How does an antibody grip a small patch crowded with charges and flanked by uncharged loops? That is the problem posed by this site on a heavy-metal-associated domain-containing protein from Verrucomicrobiota. Computation supplies every structure here and every verdict on whether binding rises, falls or holds; nothing is measured.

Target: METNLQNDGTETRRIGIAGMTCEKCVRRVEKALRGVDGVRDVQVDLNSAVATVRFETARTNIASLHEALLQSGYRPSAEMPV

Starting antibody Fv: VH: EVKLVESGGDLVKPGGSLKLSCAASGFTFSEYFMSWVRQTPDKRLEWVATIIESGSSTYYPDSVKGRFTISRDNAKNTLYLQIDSLKSEDTAIYFCARDDVTEGLDYWGQGTSVTVSS VL: DIVMTQSPATLSVTPGDRVSLSCRASQTIVIFLHWYQQKSHESPRLLIKFASTLASGIPSRFSGSGSGSDFTLSINSVEPEDVGVYYCQNDVSSPITFGGGTKLEIK

In silico complex, binder last:
């Protein structure tokens, strides 16, 4: 049930990214996620193919992040934070 | 105005080496990937190298890997391509292109001609 | 390597015709497909990015469609200035590959 350990109105999620195979992919994913209103921080790791996103829950949600990725040509996986 | 100007193309013998340069202006060079694309006499386009913003990662097709080296000098706004062990199939016009990850290859230079002939 | 196959090799058309140029990828490239135009004695110019988005400064008579492995460039009313060679490009991953081109010419 708890997916956010932060009390500043933000939540951090890890999103697996299908099809992310090079540095160009990393830049595209970063740009797509940072373009979502309410996103505060994006870290993308190519080797694990995971984006770590911190966002304001009052302004956005995980579904909006997934939609931004889909619109940019990347399919999010169903992986959740561990 | 974005401008890319290639130089260094020449007539060379098989087995020789050549270094191409591309002078960039009109944009913040260090913020972009850069690529080299060549056009062979039959008008086919072939990508030959890409380098990320910092220069720390480079990519090549198998056809040139080990012979071609892309590099950049961000202080001089200049892209380079070192071409070693030249073969007749390397004969082409070599274009420098800005590789915008959200736009594709959005600006191209006019090209520099490389001819490999004995 | 992803092979990009363009057809037809040559199109001969009359100004005002609607034309379609085909590009097929040997495996899915999702939407990471760009189209370029090269006029005689010029460098290639970006026309369409990401399968369907018009590049800056490109006339609205050009459009792109498709996803996955089958893509189309359309010109809804060909103008004499459109003469040239059109290339599609895979940009999904390394290696970046181009199609062999479609030459558009006026009858």
């Amino acid at each position: 049930m708890e997916t956010n350990l932060q009390n500043d109105g933000t939540e951090t999620r890890r999103i697996g990214i299908a099809g992310m195979t090079c540095e160009k992919c990393v830049r595209r994913v970063e740009k797509a996620l940072r373009g979502v209103d309410g996103v505060r921080d994006v870290q993308v790791d190519l080797n694990s193919a995971v984006a770590t996103v911190r966002f304001e829950t009052a302004r956005t949600n995980i579904a909006s992040l997934h939609e931004a990725l889909l619109q940019s040509g990347y399919r999010p996986s169903a992986e959740m934070p561990v | 105005e974005v401008k890319l100007v290639e130089s260094g193309g020449d007539l060379v013998k098989p087995g020789g080496s050549l270094k191409l340069s591309c002078a960039a202006s009109g944009f913040t060079f260090s913020e972009y990937f850069m690529s080299w694309v060549r056009q062979t006499p039959d008008k086919r386009l072939e990508w030959v190298a890409t380098i990320i913003e910092s220069g720390s990662s480079t990519y090549y097709p198998d056809s040139v890997k080990g012979r071609f080296t892309i590099s950049r000098d961000n202080a001089k706004n200049t892209l380079y391509l070192q071409i070693d062990s030249l073969k007749s199939e390397d004969t082409a016009i070599y274009f420098c292109a800005r590789d915008d990850v959200t736009e594709g290859l959005d600006y191209w230079g006019q090209g520099t001609s490389v001819t490999v002939s004995s | 390597d992803i092979v990009m196959t363009q057809s037809p090799a040559t199109l001969s058309v009359t100004p005002g015709d609607r034309v379609s140029l085909s590009c097929r990828a040997s495996q899915t490239i999702v939407i990471f497909l760009h189209w370029y135009q090269q006029k005689s004695h010029e460098s290639p110019r970006l026309l369409i990015k990401f399968a369907s988005t018009l590049a800056s400064g490109i006339p609205s008579r050009f459009s792109g469609s498709g996803s996955g492995s089958d893509f189309t460039l359309s010109i809804n009313s060909v103008e004499p200035e459109d003469v040239g060679v059109y290339y599609c490009q895979n940009d999904v991953s390394s290696p970046i590959t181009f199609g062999g081109g479609t030459k558009l010419e006026i009858k």

On the target's helices, K24, R27, R28 and K31 present positive charge near the acidic E23, with C25, Q71 and S72 also in the site. Loops contribute T21, C22, G73 and Y74. Binder residues carry VH or VL and are numbered sequentially along each chain; residues without a chain label are the target's. Each trial modifies the incumbent, the best design so far.

## Trial 1: VH 99

Is VH D99Q predicted to make the binder stick better?

Result: No, predicted binding is far worse. In the incumbent, VH D99 in CDR-H3 forms a salt bridge with K24. Glutamine is longer and neutral, and the variant finds no reliable pose, suggesting that this charge pair helps anchor the complex.

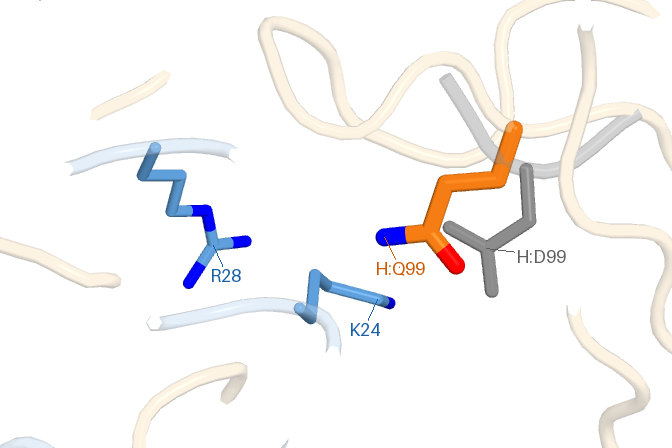
VH D99Q is laid onto the earlier design's pose near target K24 and R28, with the old side chain gray, the new one orange and target residues blue. Throughout, dashed lines are the polar contacts of just the one model drawn; a bond that most other predictions lack is treated as absent in the text.

## Trial 2: VL 93

In the model, does VL S93G hold onto the target as well as before?

Result: Yes, and it is predicted to hold better. The CDR-L3 serine only grazes T21, while glycine grazes T21 and C22. So small a difference hardly explains the gain, though added backbone freedom may help. VL S93G is carried forward.

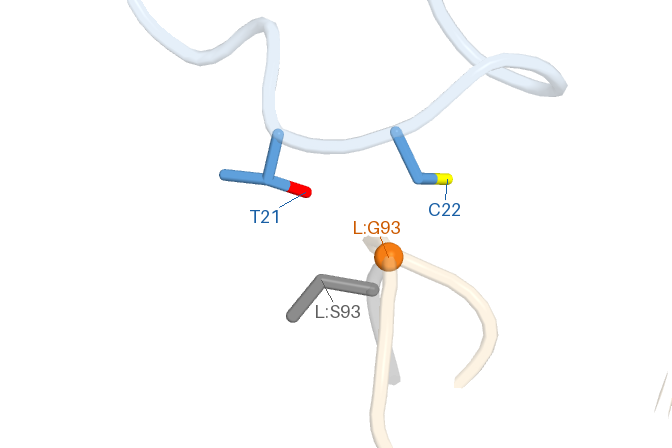
VL S93G is shown with target T21 and C22.

## Trial 3: VH 53 and 59

Is VH E53Y + VH Y59W expected to be a poorer binder than the incumbent?

Result: Yes, a far poorer one is predicted, with no convincing pose. In CDR-H2, VH E53 pairs with R27, while VH Y59 rests against C22 and hydrogen-bonds to the E23 backbone. The replacements remove a carboxylate and a hydroxyl respectively, and either loss could be responsible.

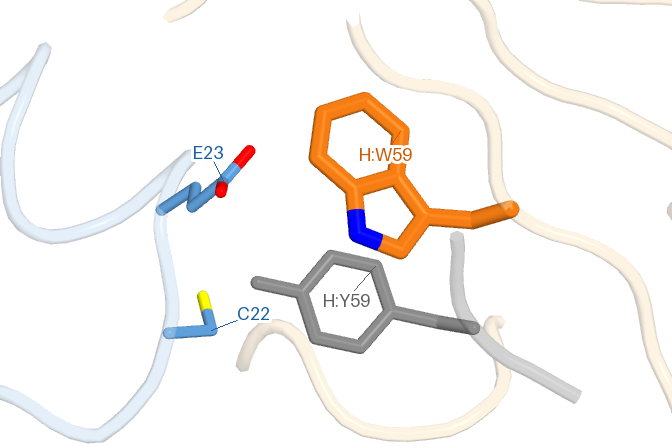
VH Y59W is shown with target C22 and E23.

## Trial 4: VH 59 and 101

Is VH Y59N + VH V101E worth making?

Result: Probably not; binding is predicted to fall steeply. In CDR-H3, VH E101 keeps valine's packing on K24, R27 and R28 and its backbone hydrogen bond to R28, and adds a salt bridge to K31. However, the shorter VH N59 loses the E23 hydrogen bond and merely brushes C22.

Elsewhere, VH D99 gains packing on K24, but VH T102 loses its hydrogen bond to K31 and VL I31 leaves G73. A new salt bridge does not guarantee a better design.

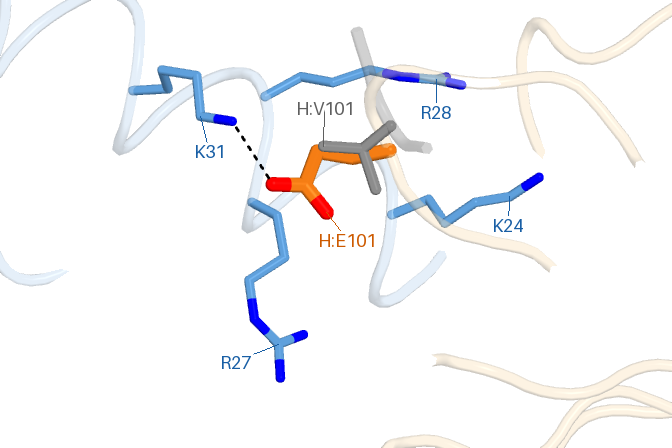
VH V101E is shown with target K24, R27, R28 and K31.

## Trial 5: VL 92 and 94

Is VL V92D + VL S94I predicted to be the better binder?

Result: No, it is predicted to be comparable, so the incumbent stays. In CDR-L3, VL V92 lightly touches T21, C25 and R28, whereas aspartate makes no lasting contact. VL I94 packs against C22 where serine only skimmed T21. These changes may cancel, or both may matter little.

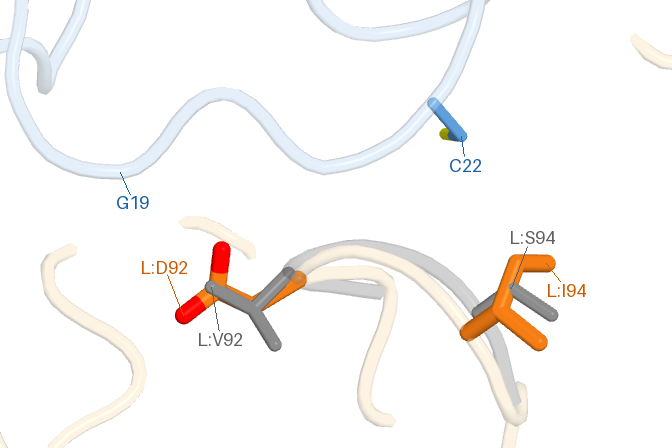
VL S94I and VL V92D are shown with target G19 and C22.

## Trial 6: VH 53 and VL 91

Judge VH E53H + VL D91E: does modelled binding drop?

Result: Yes, it drops sharply, and no dependable pose emerges. Histidine, mostly neutral, is a poor substitute for the acid facing R27. VL D91 in CDR-L3 forms salt bridges with K24 and R28 and a backbone hydrogen bond to R28. Glutamate keeps the charge but may place it too far out. The two effects cannot be separated.

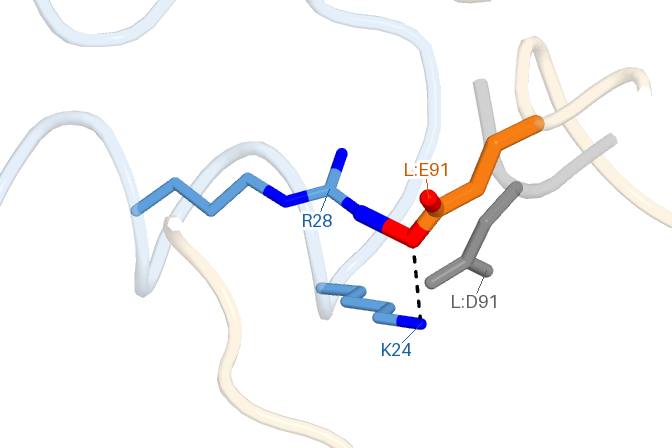
VL D91E is shown with target K24 and R28.

## Trial 7: VH 33 and VL 50

Does VH F33L + VL F50L tighten the predicted grip?

Result: No, it weakens it greatly, leaving the pose uncertain. VH F33 in CDR-H1 lies against E23, K24 and R27, and VL F50 in CDR-L2 against R28. Flat rings suit the long stems of charged side chains and can stack with arginine. Leucine may be an inadequate substitute at either position.

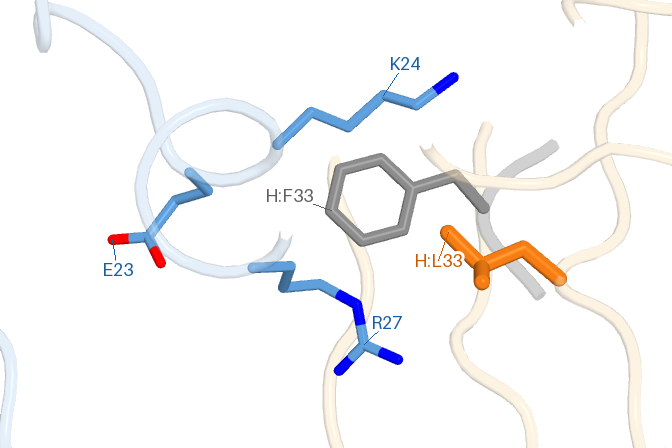
VH F33L is shown with target E23, K24 and R27.

## Trial 8: VH 33 and VL 93

Is VH F33Y + VL G93Y expected to hold on as well as the incumbent?

Result: No, it is predicted to hold far less well, and it lacks a trustworthy pose. One replacement adds a hydroxyl to the ring packed against E23, K24 and R27. The other puts a large ring where glycine just reaches T21 and C22. Crowding at either place is plausible.

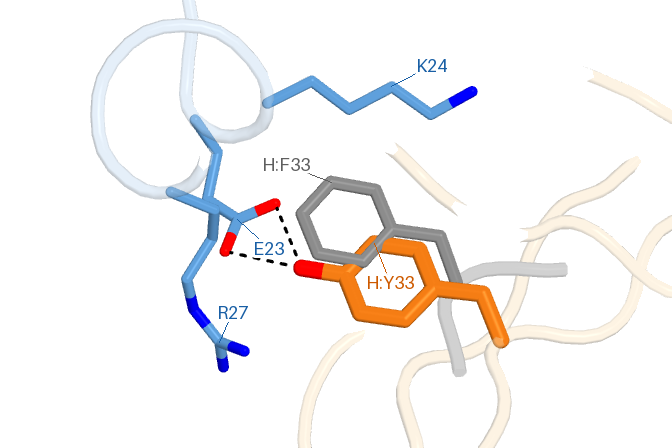
VH F33Y is shown with target E23, K24 and R27.

## Trial 9: VH 59 and VL 32

Does VH Y59N + VL F32L come out as a poorer binder in the model?

Result: Yes, predicted binding is much poorer. VL F32 in CDR-L1 spans R28, G73 and Y74, but leucine reaches only Y74. VH N59 gives up tyrosine's contacts with C22 and E23, and VH T102 loses its K31 hydrogen bond. Both smaller side chains leave target surface uncovered, so both may contribute.

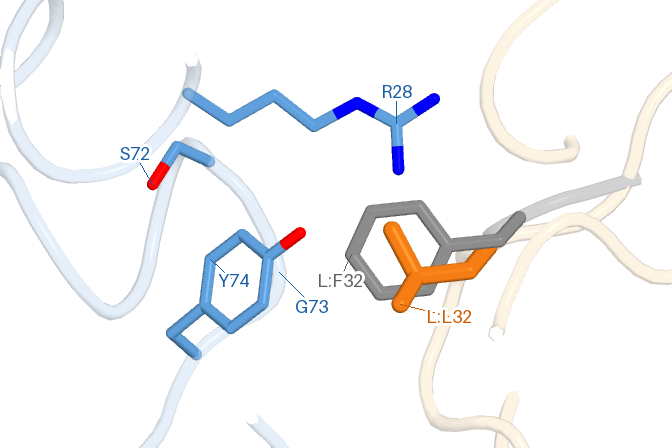
VL F32L is shown with target R28, S72, G73 and Y74.

## Trial 10: VL 31 and 93

Would VL I31D + VL G93P pay off?

Result: Probably not; a large loss of binding is predicted, with no settled pose. VL I31 in CDR-L1 covers G73, which offers aspartate no positive partner. Proline restricts the formerly flexible backbone beside T21 and C22. Either change could unseat the binder.

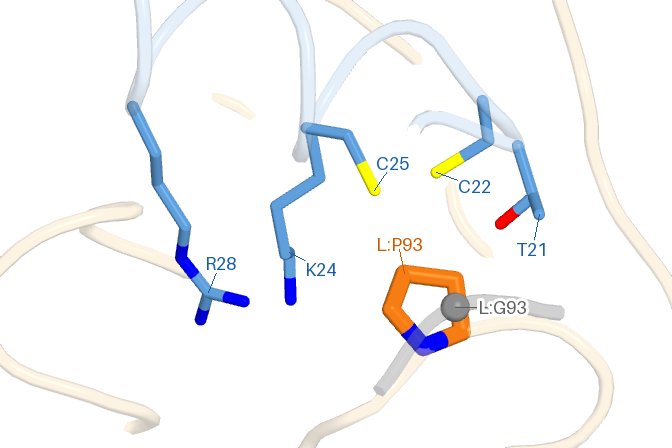
VL G93P is shown with target T21, C22, K24, C25 and R28.

## Trial 11: VL 32 and 50

Do the predictions favor VL F32W + VL F50K over the incumbent?

Result: No, predicted binding is worse. VL W32 stays on R28 but trades G73 and Y74 for packing and a hydrogen bond to the backbone at S72. VL I31 also loses G73. VL K50 drops phenylalanine's contact with R28, perhaps through charge repulsion. The new hydrogen bond apparently cannot offset these losses.

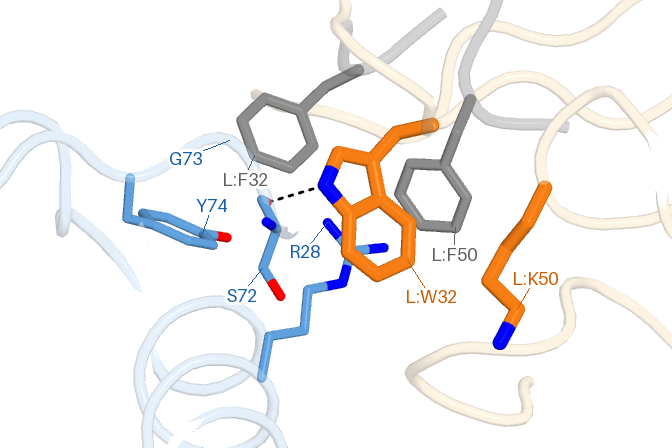
VL F32W and VL F50K are shown with target R28, S72, G73 and Y74.

## Trial 12: VH 33 and 102

Judge VH F33W + VH T102S: does predicted binding fall?

Result: Yes, it falls a long way, and the model cannot place the binder with confidence. Tryptophan may be too large for phenylalanine's seat on E23, K24 and R27. VH T102 in CDR-H3 both packs against and hydrogen-bonds to K31; serine keeps the hydroxyl but lacks the methyl group. Neither replacement is tested alone.

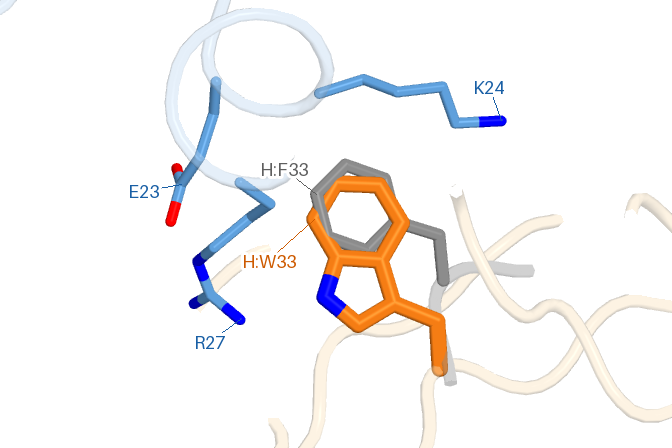
VH F33W is shown with target E23, K24 and R27.

## Trial 13: VL 32

Should VL F32S make the modelled binder stick better?

Result: No, predicted binding is far worse, and no credible pose remains. This lone replacement removes the ring covering R28, G73 and Y74. Serine is small and polar, so the lost packing is the likely cause.

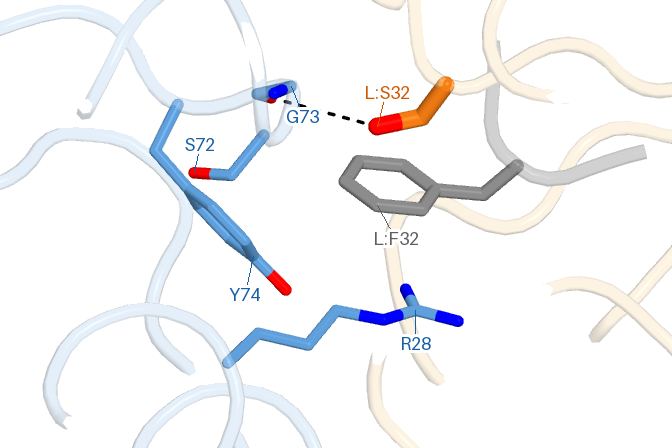
VL F32S is shown with target R28, S72, G73 and Y74.

## Trial 14: VL 95 and 96

Is VL P95L + VL I96E predicted to keep its hold on the target?

Result: Yes, and its predicted hold is better. In CDR-L3, VL I96 scarcely reaches K24, whereas glutamate forms a salt bridge with it. That is the likeliest source of the gain. VL 95 has no persistent target contact before or after, though removing proline could reshape the loop. Both replacements join the incumbent.

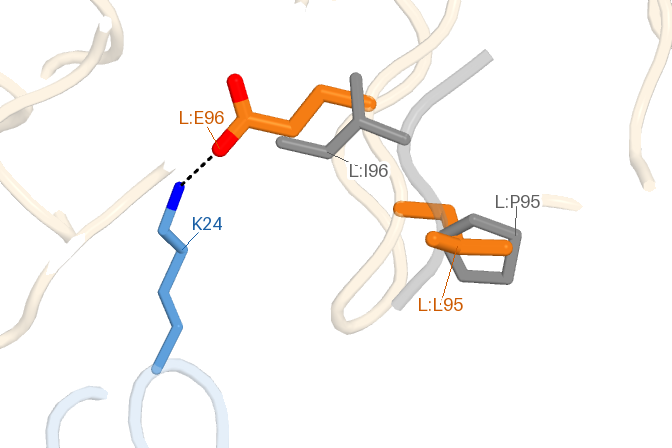
VL I96E and VL P95L are shown with target K24.

## Trial 15: VL 31 and 32

Is VL I31F + VL F32Y a poorer binder by prediction?

Result: Yes, it is predicted to be poorer. VL F31 packs on S72 instead of G73. VL Y32 keeps R28 and hydrogen-bonds to the S72 backbone, but leaves G73 and Y74. At R28, VH V101 gains packing but loses its backbone hydrogen bond, and VL F50 loses its packing. As with VL W32, a shift toward S72 accompanies a worse prediction.

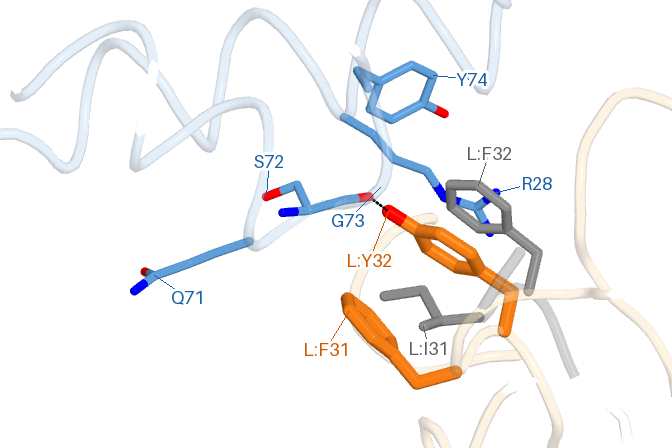
VL F32Y and VL I31F are shown with target R28, Q71, S72, G73 and Y74.

## Trial 16: VH 57 and VL 93

Is VH S57E + VL G93E worth having?

Result: Not for binding; little change is expected, and the incumbent stays. In CDR-H2, VH E57 packs against E23, which serine only brushed, but brings like charges together. VL E93 keeps glycine's faint contacts with T21 and C22 and loses one with C25. Neither acid gains a salt bridge, and VL 93 evidently can accept a side chain.

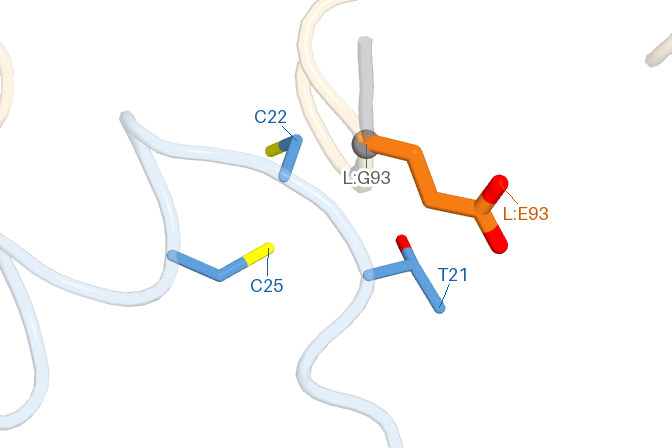
VL G93E is shown with target T21, C22 and C25.

## Trial 17: VH 57 and VL 52

Is VH S57T + VL S52T predicted to bind better than the incumbent?

Result: Yes, it is predicted to be better, and both replacements are kept. Each adds a methyl group, yet VH 57 still only grazes E23, and VL 52 in CDR-L2 still makes no stable target contact. The contacts do not explain the gain.

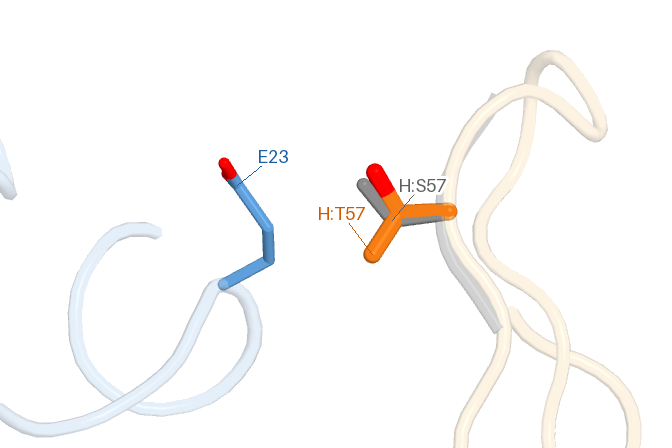
VH S57T is shown with target E23.

## What this target wants

The best design overall carries VH S57T + VL S52T + VL S93G + VL P95L + VL I96E. It is predicted to bind far better than the start, with a confidently modelled interface.

Final design: VH: EVKLVESGGDLVKPGGSLKLSCAASGFTFSEYFMSWVRQTPDKRLEWVATIIESGSTTYYPDSVKGRFTISRDNAKNTLYLQIDSLKSEDTAIYFCARDDVTEGLDYWGQGTSVTVSS VL: DIVMTQSPATLSVTPGDRVSLSCRASQTIVIFLHWYQQKSHESPRLLIKFATTLASGIPSRFSGSGSGSDFTLSINSVEPEDVGVYYCQNDVGSLETFGGGTKLEIK

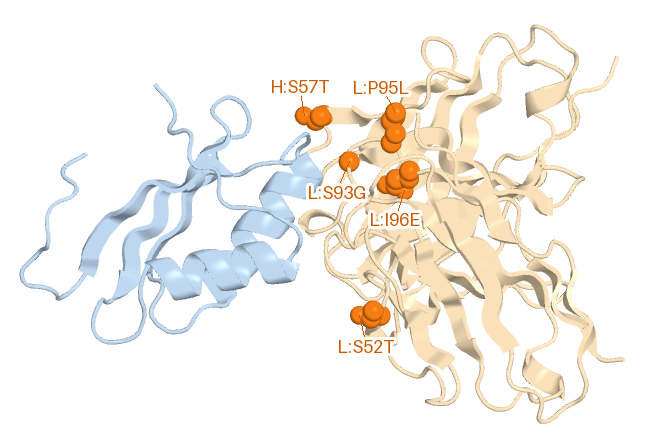
The whole final complex shows the target in pale blue, the binder in pale orange and side chains that differ from the start as orange spheres.

The predictions favor well-placed acids against the target's positive charges: VH D99 and VL E96 at K24, VL D91 at K24 and R28, and VH E53 at R27. They also favor phenylalanine at VH 33 over E23, K24 and R27, at VL 32 over R28, G73 and Y74, and at VL 50 against R28. The single replacements make the clearest case for keeping VH D99 and VL F32, and for glycine over serine at VL 93.

Around this core, the favored design keeps VH Y59 for C22 and the E23 backbone, VH V101 for K24, R27 and R28, and VH T102 for K31. Aliphatic VH I52 covers E23, VL V30 and VL I31 cover G73, and VL S94 rests on C22.

The predictions argue against neutralizing the paired acids, resizing the rings, or trading G73 and Y74 packing for a hydrogen bond at S72, though most of this evidence comes from paired replacements. Extra negative charge looks most useful where it finds a positive partner and leaves neighboring contacts intact.